# Antibody mutations against an HTH LysR-type protein

Target, an HTH LysR-type domain-containing protein from Phyllobacteriaceae: MDMIEAMKVAVAVARHNSFSSASRDLRLSAASVSRIVADLEADLGVRLFNRTTRQINLTDAGMEFVQKSTCLLEELDLMRSAVRERHDTPAASSTSPA

Starting antibody Fv, each chain numbered sequentially: VH: QVQLVQSGAEVKKPGSSVKVSCKASGYTISFLGLHWVRQAPGQGLEWMGWITPSSGFTQYNEKFKGRVTITADKSTSTAYMELSSLRSEDTAVYYCARLDVFNSYWGQGTTVTVSS VL: DIQMTQSPSSLSASVGDRVTITCKASQNINNNLAWYQQKPGKAPKSLISSATRLQSGVPSRFSGSGSGTDFTLTISSLQPEDFATYFCQQQNNLPWTFGQGTKVEIK

Predicted structure:
Amino acid sequence: MDMIEAMKVAVAVARHNSFSSASRDLRLSAASVSRIVADLEADLGVRLFNRTTRQINLTDAGMEFVQKSTCLLEELDLMRSAVRERHDTPAASSTSPA
Amino acid sequence: QVQLVQSGAEVKKPGSSVKVSCKASGYTISFLGLHWVRQAPGQGLEWMGWITPSSGFTQYNEKFKGRVTITADKSTSTAYMELSSLRSEDTAVYYCARLDVFNSYWGQGTTVTVSS
Amino acid sequence: DIQMTQSPSSLSASVGDRVTITCKASQNINNNLAWYQQKPGKAPKSLISSATRLQSGVPSRFSGSGSGTDFTLTISSLQPEDFATYFCQQQNNLPWTFGQGTKVEIK
């Protein structure tokens, strides 16, 4: 299981409060989104989402998982941006040593 | 530190358009939703819509459908909200915000005044 | 659209008072409710998400309760910095909608 993909899927489902809207955003089929969530829940041994009618709620475990996943994904983005900025500075990467 | 810095105040005539920018500082906007919310003088808050910058996926408040366009440029970490066919009742402070279940970051607001 | 109705529209209170603000949704929104604080000339600040989840850095004197259609924000012991306008917001159905606000003023 691709845990980064699973984290992104869980965060998107939580943000959209909808598997179908999340699937359109992620450019995945609704079936794939549902399967990834089900696989993630099986791997963790807990439910992350409750489904009632056509609405979705985070369980307590789901809130914790989405919160920690959001933080991890942001740290990954910050790390990539920091590396890119440090090595993408025009002409400032070396000053004339005298 | 995540900060959202918006473009400056604007004065517009009825029938024109306004485009407000929102630049994320301290990170690259990507998979999290970025929201636009406005507040008319002395009034409450009104959700306009959101975008997922990584995909360009948008959803809008139907009240503004046809007049609002939200876009994002990941390479500059900047989102934009354009409101067309402006009316006097569009006079408001416009906020960009990252509103997820656990954190919120709000821009400083952009005052748009629509007057003839 | 889901209508969010806050009560009261305004109140006067003293430092140290227990303050209760209610928010009623026009239909079931489960626990998909947020509370915000806004001071004049400033952007809103998120206080509570998912009806009961205190946001990072928000003092523990703030608490949220409720589910379904009836929700409450409580400030257990009002402090000078708590005089502000408070808004609820539902995140259950698009468009996301806010309550009209409750202004908390110094008595």

All structures and binding effects here come from computation, not experiment.

## Isoleucine in place of heavy Thr28, glutamate in place of heavy Ser54

What do these CDR-H1 and CDR-H2 mutations do?

Prediction: Binding is improved, making this variant the parent. Isoleucine packs against target Asp77 and Leu78, on a helix threonine only grazed. Glutamate, replacing an idle serine, forms a salt bridge with target Lys8. Either could explain the gain.

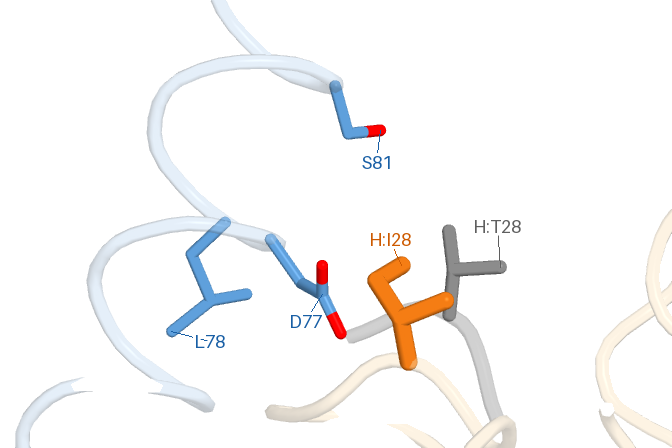
Isoleucine (orange) in place of heavy Thr28 (gray), with target Asp77, Leu78 and Ser81 (blue). Here and below, any dashes link polar atoms that lie close in one sampled model; the description keeps to bonds found in a majority of the models.

## Lysines in place of heavy Ser55 and light Ser50

How does positive charge fare in both CDR2 loops?

Prediction: Binding is reduced, so the parent stays. Heavy Lys55 loses serine's side-chain hydrogen bond to target Asp25, while light Lys50 reaches target Leu58 and Met63. The antibody shifts and sheds CDR-H1 contacts, perhaps to accommodate the longer side chains.

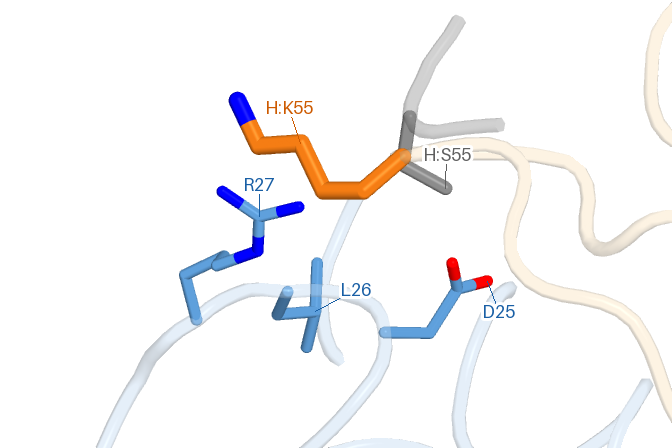
Lysine in place of heavy Ser55, with target Asp25 and Arg27.

## Arginine in place of heavy Ser55, glycine of heavy Phe57, valine of light Asn32

What follows from changing CDR-H2 and CDR-L1 together?

Prediction: Binding is greatly reduced, and the variant is dropped. It has no reliable bound structure. Glycine plausibly forfeits phenylalanine's packing against target His16, Arg24 and Asp25, and arginine may crowd serine's site.

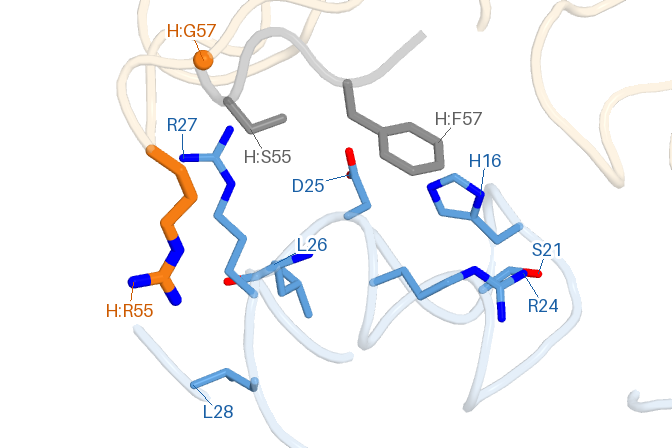
Arginine and glycine in place of heavy Ser55 and Phe57, with target His16, Arg24 and Asp25.

## Methionine in place of heavy Leu32, histidine in place of heavy Thr52

What do a longer side chain and a ring bring?

Prediction: Binding is sharply reduced; the parent remains. Leucine lay against target Thr70 and Glu74, and threonine hydrogen-bonded to target Arg15 and Asp25. Histidine may be too bulky there, but the variant cannot be placed with confidence.

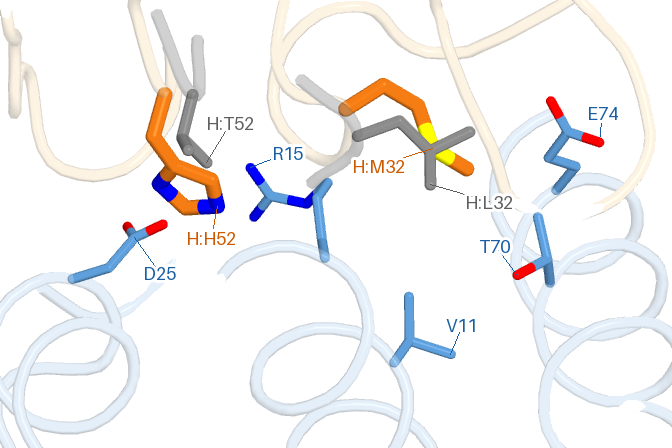
Methionine and histidine in place of heavy Leu32 and Thr52, overlaid on the parent's pose, with target Arg15, Asp25, Thr70 and Glu74.

## Arginine in place of heavy Gly26, tryptophan in place of light Ser50

What happens when these small residues grow?

Prediction: Binding is improved, and both mutations carry forward. Where glycine skimmed target Leu78, arginine pairs with target Glu85. Where serine brushed target Met63, tryptophan covers it along with Leu58 and Val66, a hydrophobic patch that probably suits a broad ring.

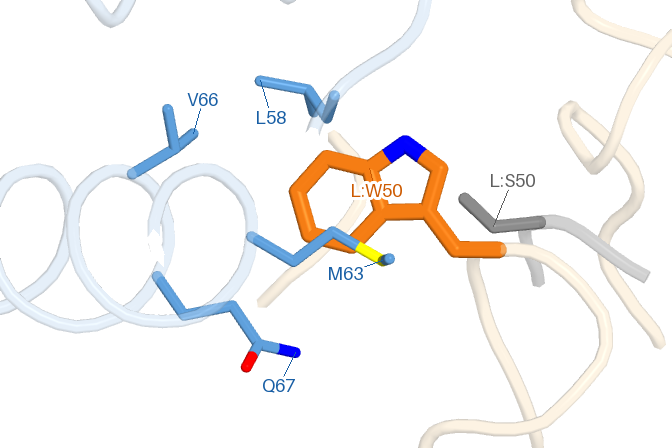
Tryptophan in place of light Ser50, with target Leu58, Met63 and Val66.

## Asparagine in place of heavy Gly33, tryptophan in place of light Asn30

How is extra bulk in the CDR1 loops received?

Prediction: Binding is reduced, and neither mutation is kept. Tryptophan retains packing but gives up hydrogen bonds to target Gln55 and Asn57. Heavy Asn33 presses against target Arg15, which loses its hydrogen bond with heavy Thr52. These polar losses may contribute.

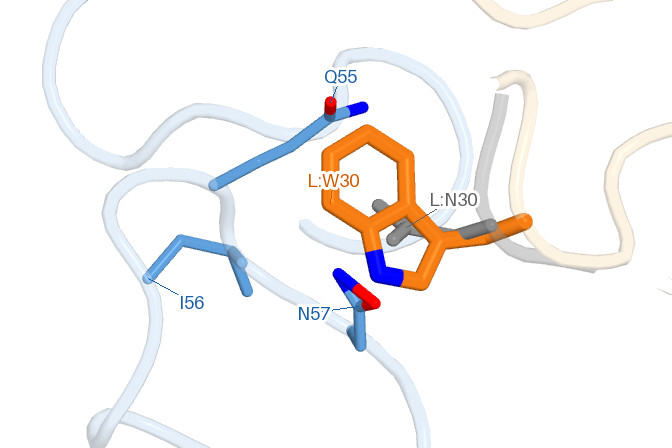
Tryptophan in place of light Asn30, with target Gln55 and Asn57.

## Tyrosine in place of heavy Phe57, phenylalanine of heavy Asp100, proline of heavy Val101

What comes of reshaping CDR-H3 and adding a CDR-H2 hydroxyl?

Prediction: Improved binding makes this the next parent. Tyrosine keeps the old ring's contacts. Aspartate only grazed target Thr70, whereas heavy Phe100 packs against target Ala14 and Arg15. Proline meets target Val66 and Thr70, where valine had no lasting contact. The new nonpolar packing likely helps, though no mutation is tested alone.

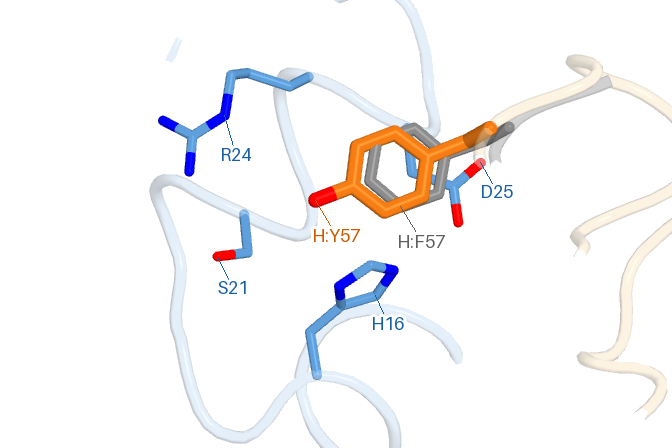
Tyrosine in place of heavy Phe57, with target His16, Arg24 and Asp25.

## Threonine in place of heavy Ser30, asparagine of heavy Gly33, tryptophan of light Asn30

How does this parent respond to these CDR1 mutations?

Prediction: Binding is essentially unchanged, so the parent stands. Unlike serine, threonine hydrogen-bonds to target Asp77 and Arg80, possibly offsetting the bonds again lost to target Gln55 and Arg15.

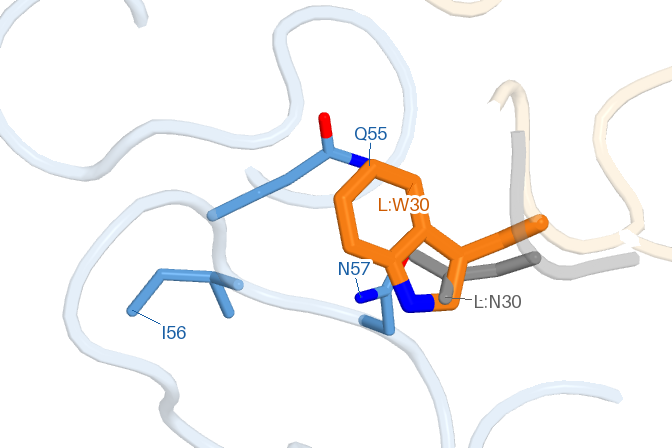
Tryptophan in place of light Asn30, with target Gln55, Ile56 and Asn57.

## Tyrosine in place of heavy Phe31, alanine in place of heavy Arg98

What does adding a hydroxyl while removing a charge do?

Prediction: Binding is reduced, and the variant is set aside. Tyrosine keeps phenylalanine's partners, target Lys8 and Leu73, and adds Asp77. Alanine removes the CDR-H3 salt bridge to target Glu74, the likelier cause.

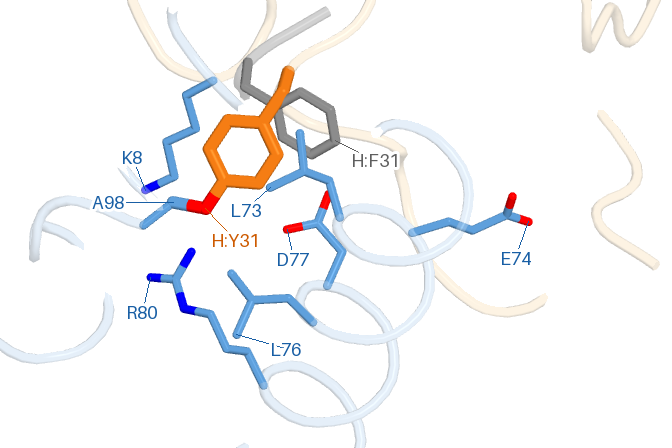
Tyrosine in place of heavy Phe31, with target Lys8, Leu73 and Asp77.

## Valine in place of heavy Ile29, asparagine of heavy Gly33, arginine of light Asn92

How do these CDR-H1 and CDR-L3 mutations combine?

Prediction: Binding is about unchanged; none is kept. Neither isoleucine nor valine steadily touches the target. Arginine retains hydrogen bonds to target Asn17 and adds others to Asn57 and the Ile56 backbone. Heavy Asn33 meets target Arg15, which again loses its bond to heavy Thr52.

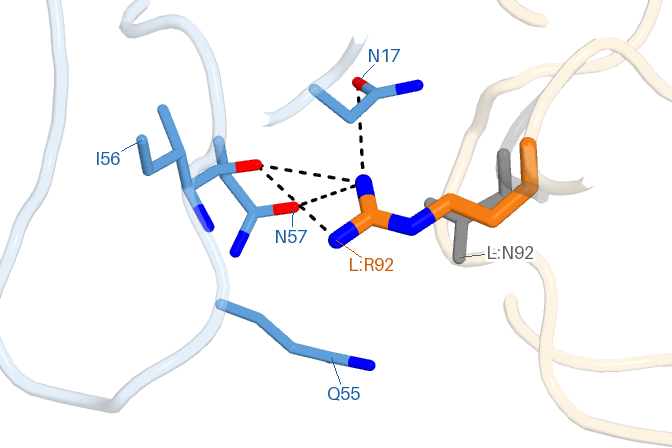
Arginine in place of light Asn92, with target Asn17, Ile56 and Asn57.

## Threonine in place of heavy Ser30, asparagine in place of heavy Gly33

What if only CDR-H1 changes?

Prediction: Roughly unchanged binding leaves the parent in place. Threonine gains hydrogen bonds to target Asp77 and Arg80. Target Arg15 gains asparagine's packing but loses the heavy Thr52 bond, so the effects may cancel.

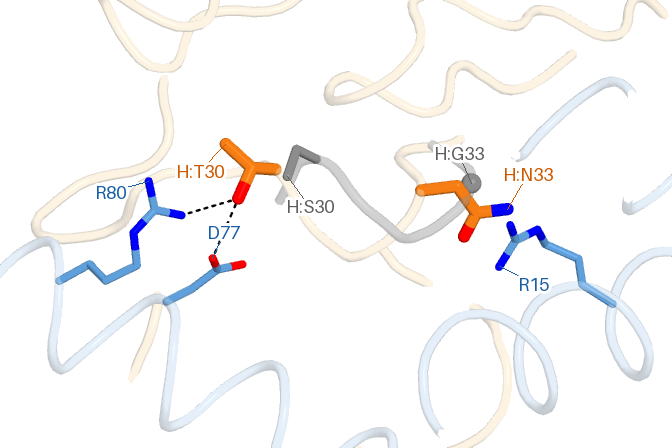
Threonine and asparagine in place of heavy Ser30 and Gly33, with target Arg15, Asp77 and Arg80.

## Asparagine in place of heavy Gly33, arginine in place of light Asn92

How does this pair fare alone?

Prediction: Binding is nearly unchanged, and the parent stays. Arginine again reaches the target strand at Ile56 and Asn57, but target Arg15 and Gln55 lose hydrogen bonds, suggesting an even trade.

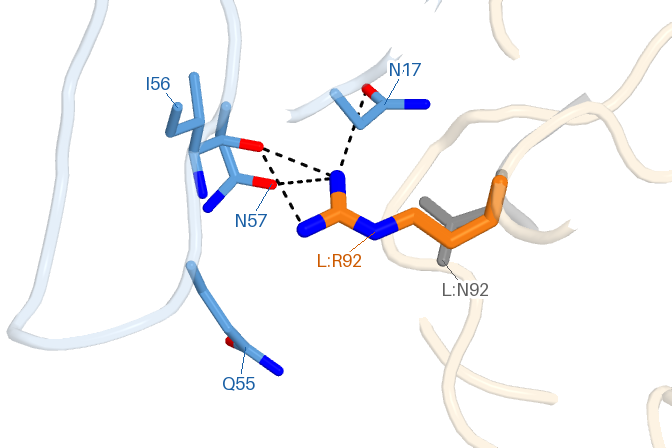
Arginine in place of light Asn92, with target Asn17, Gln55 and Asn57.

## Leucine in place of heavy Phe31, arginine in place of light Asn92

What happens when arginine accompanies the removal of a ring?

Prediction: Binding is effectively unchanged; neither mutation carries forward. Leucine preserves packing against target Lys8 and Leu73, so an aliphatic side chain may suffice. Arginine bonds to target Asn57, while light Asn30 stops packing there.

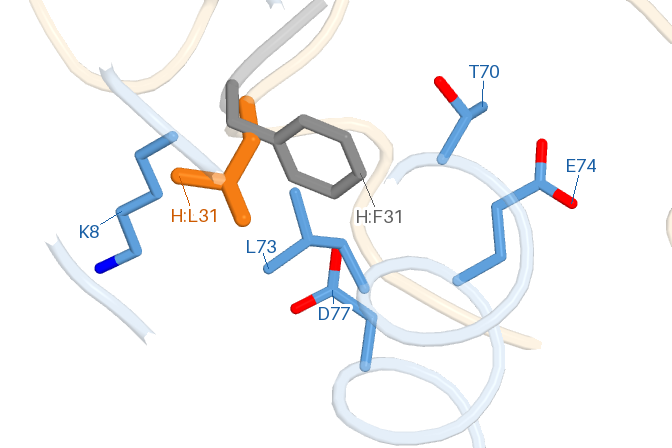
Leucine in place of heavy Phe31, with target Lys8 and Leu73.

## Threonine in place of heavy Ile28, leucine of heavy Glu54, arginine of light Asn92

What comes of revisiting these positions?

Prediction: With binding about unchanged, the parent is retained. Threonine trades isoleucine's contact, now target Arg84, for Leu78 and Ser81. Glutamate only brushes target Lys8 in this parent, so a leucine without steady contacts probably costs little. Arginine's added bonds to target Gln55 and Ile56 bring no evident gain.

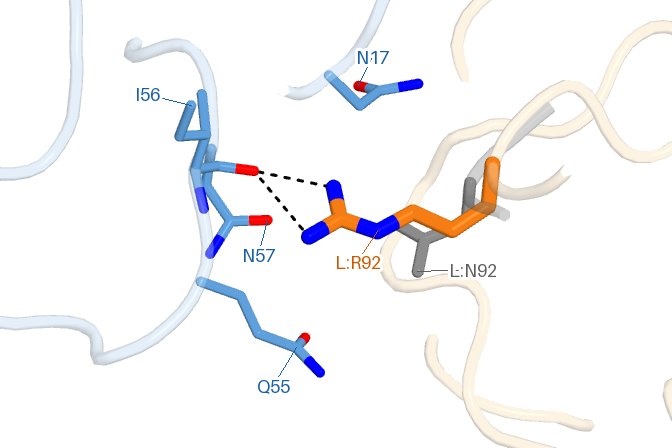
Arginine in place of light Asn92, with target Asn17, Gln55 and Ile56.

## Valine in place of heavy Leu32, glutamine in place of light Trp50

How do smaller side chains fare here?

Prediction: Binding is reduced, and both mutations are discarded. Valine scarcely reaches target Thr70, where leucine packed. Glutamine keeps target Met63 but loses Leu58 and Val66. Either loss of nonpolar packing could be responsible.

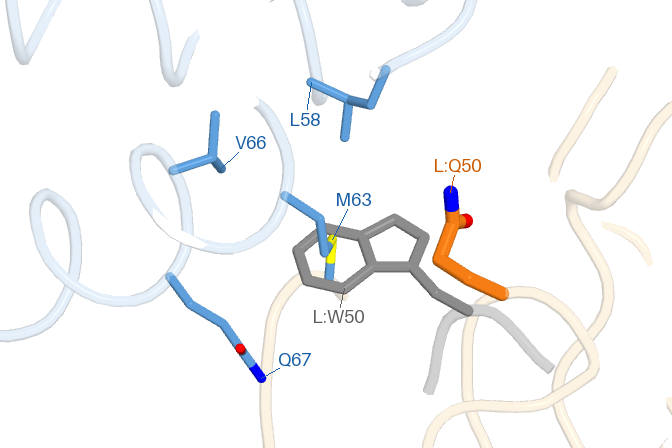
Glutamine in place of light Trp50, with target Leu58, Met63 and Val66.

## The resulting design

The best design carries heavy Arg26, Ile28, Glu54, Tyr57, Phe100 and Pro101, plus light Trp50. Its predicted binding is greatly improved over the start.

Final sequence: VH: QVQLVQSGAEVKKPGSSVKVSCKASRYIISFLGLHWVRQAPGQGLEWMGWITPESGYTQYNEKFKGRVTITADKSTSTAYMELSSLRSEDTAVYYCARLFPFNSYWGQGTTVTVSS VL: DIQMTQSPSSLSASVGDRVTITCKASQNINNNLAWYQQKPGKAPKSLISWATRLQSGVPSRFSGSGSGTDFTLTISSLQPEDFATYFCQQQNNLPWTFGQGTKVEIK

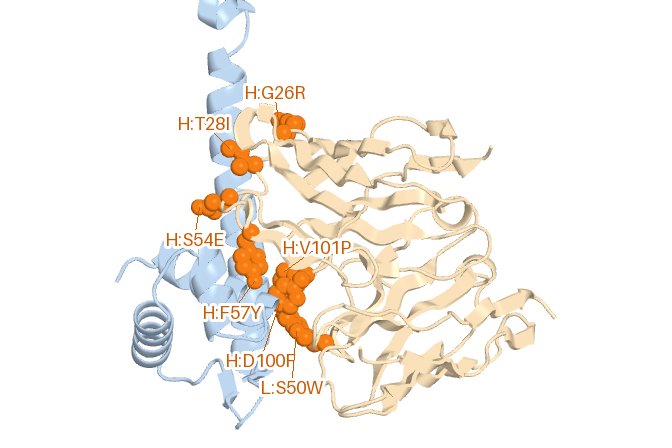
The final complex, with the target pale blue, the antibody pale orange and mutated side chains as orange spheres.

The predictions favor broad nonpolar packing: light Trp50 over target Leu58, Met63 and Val66, heavy Phe100 against target Ala14 and Arg15, and heavy Leu32 and Pro101 at target Thr70. Heavy position 31 accepts phenylalanine or leucine, while aromatic rings at heavy 50 and 57 meet target His16.

They also favor keeping the polar anchors: small hydroxyl residues at heavy 52 and 55 for target Asp25, and heavy Arg98 opposite target Glu74. Extra hydrogen bonds from heavy 30 or light 92 show no net benefit. Because mutations come in groups, individual roles are inferred, but the predictions argue against enlarging heavy 52 or 55 and against trimming heavy 32, 57 or 98, or light 50.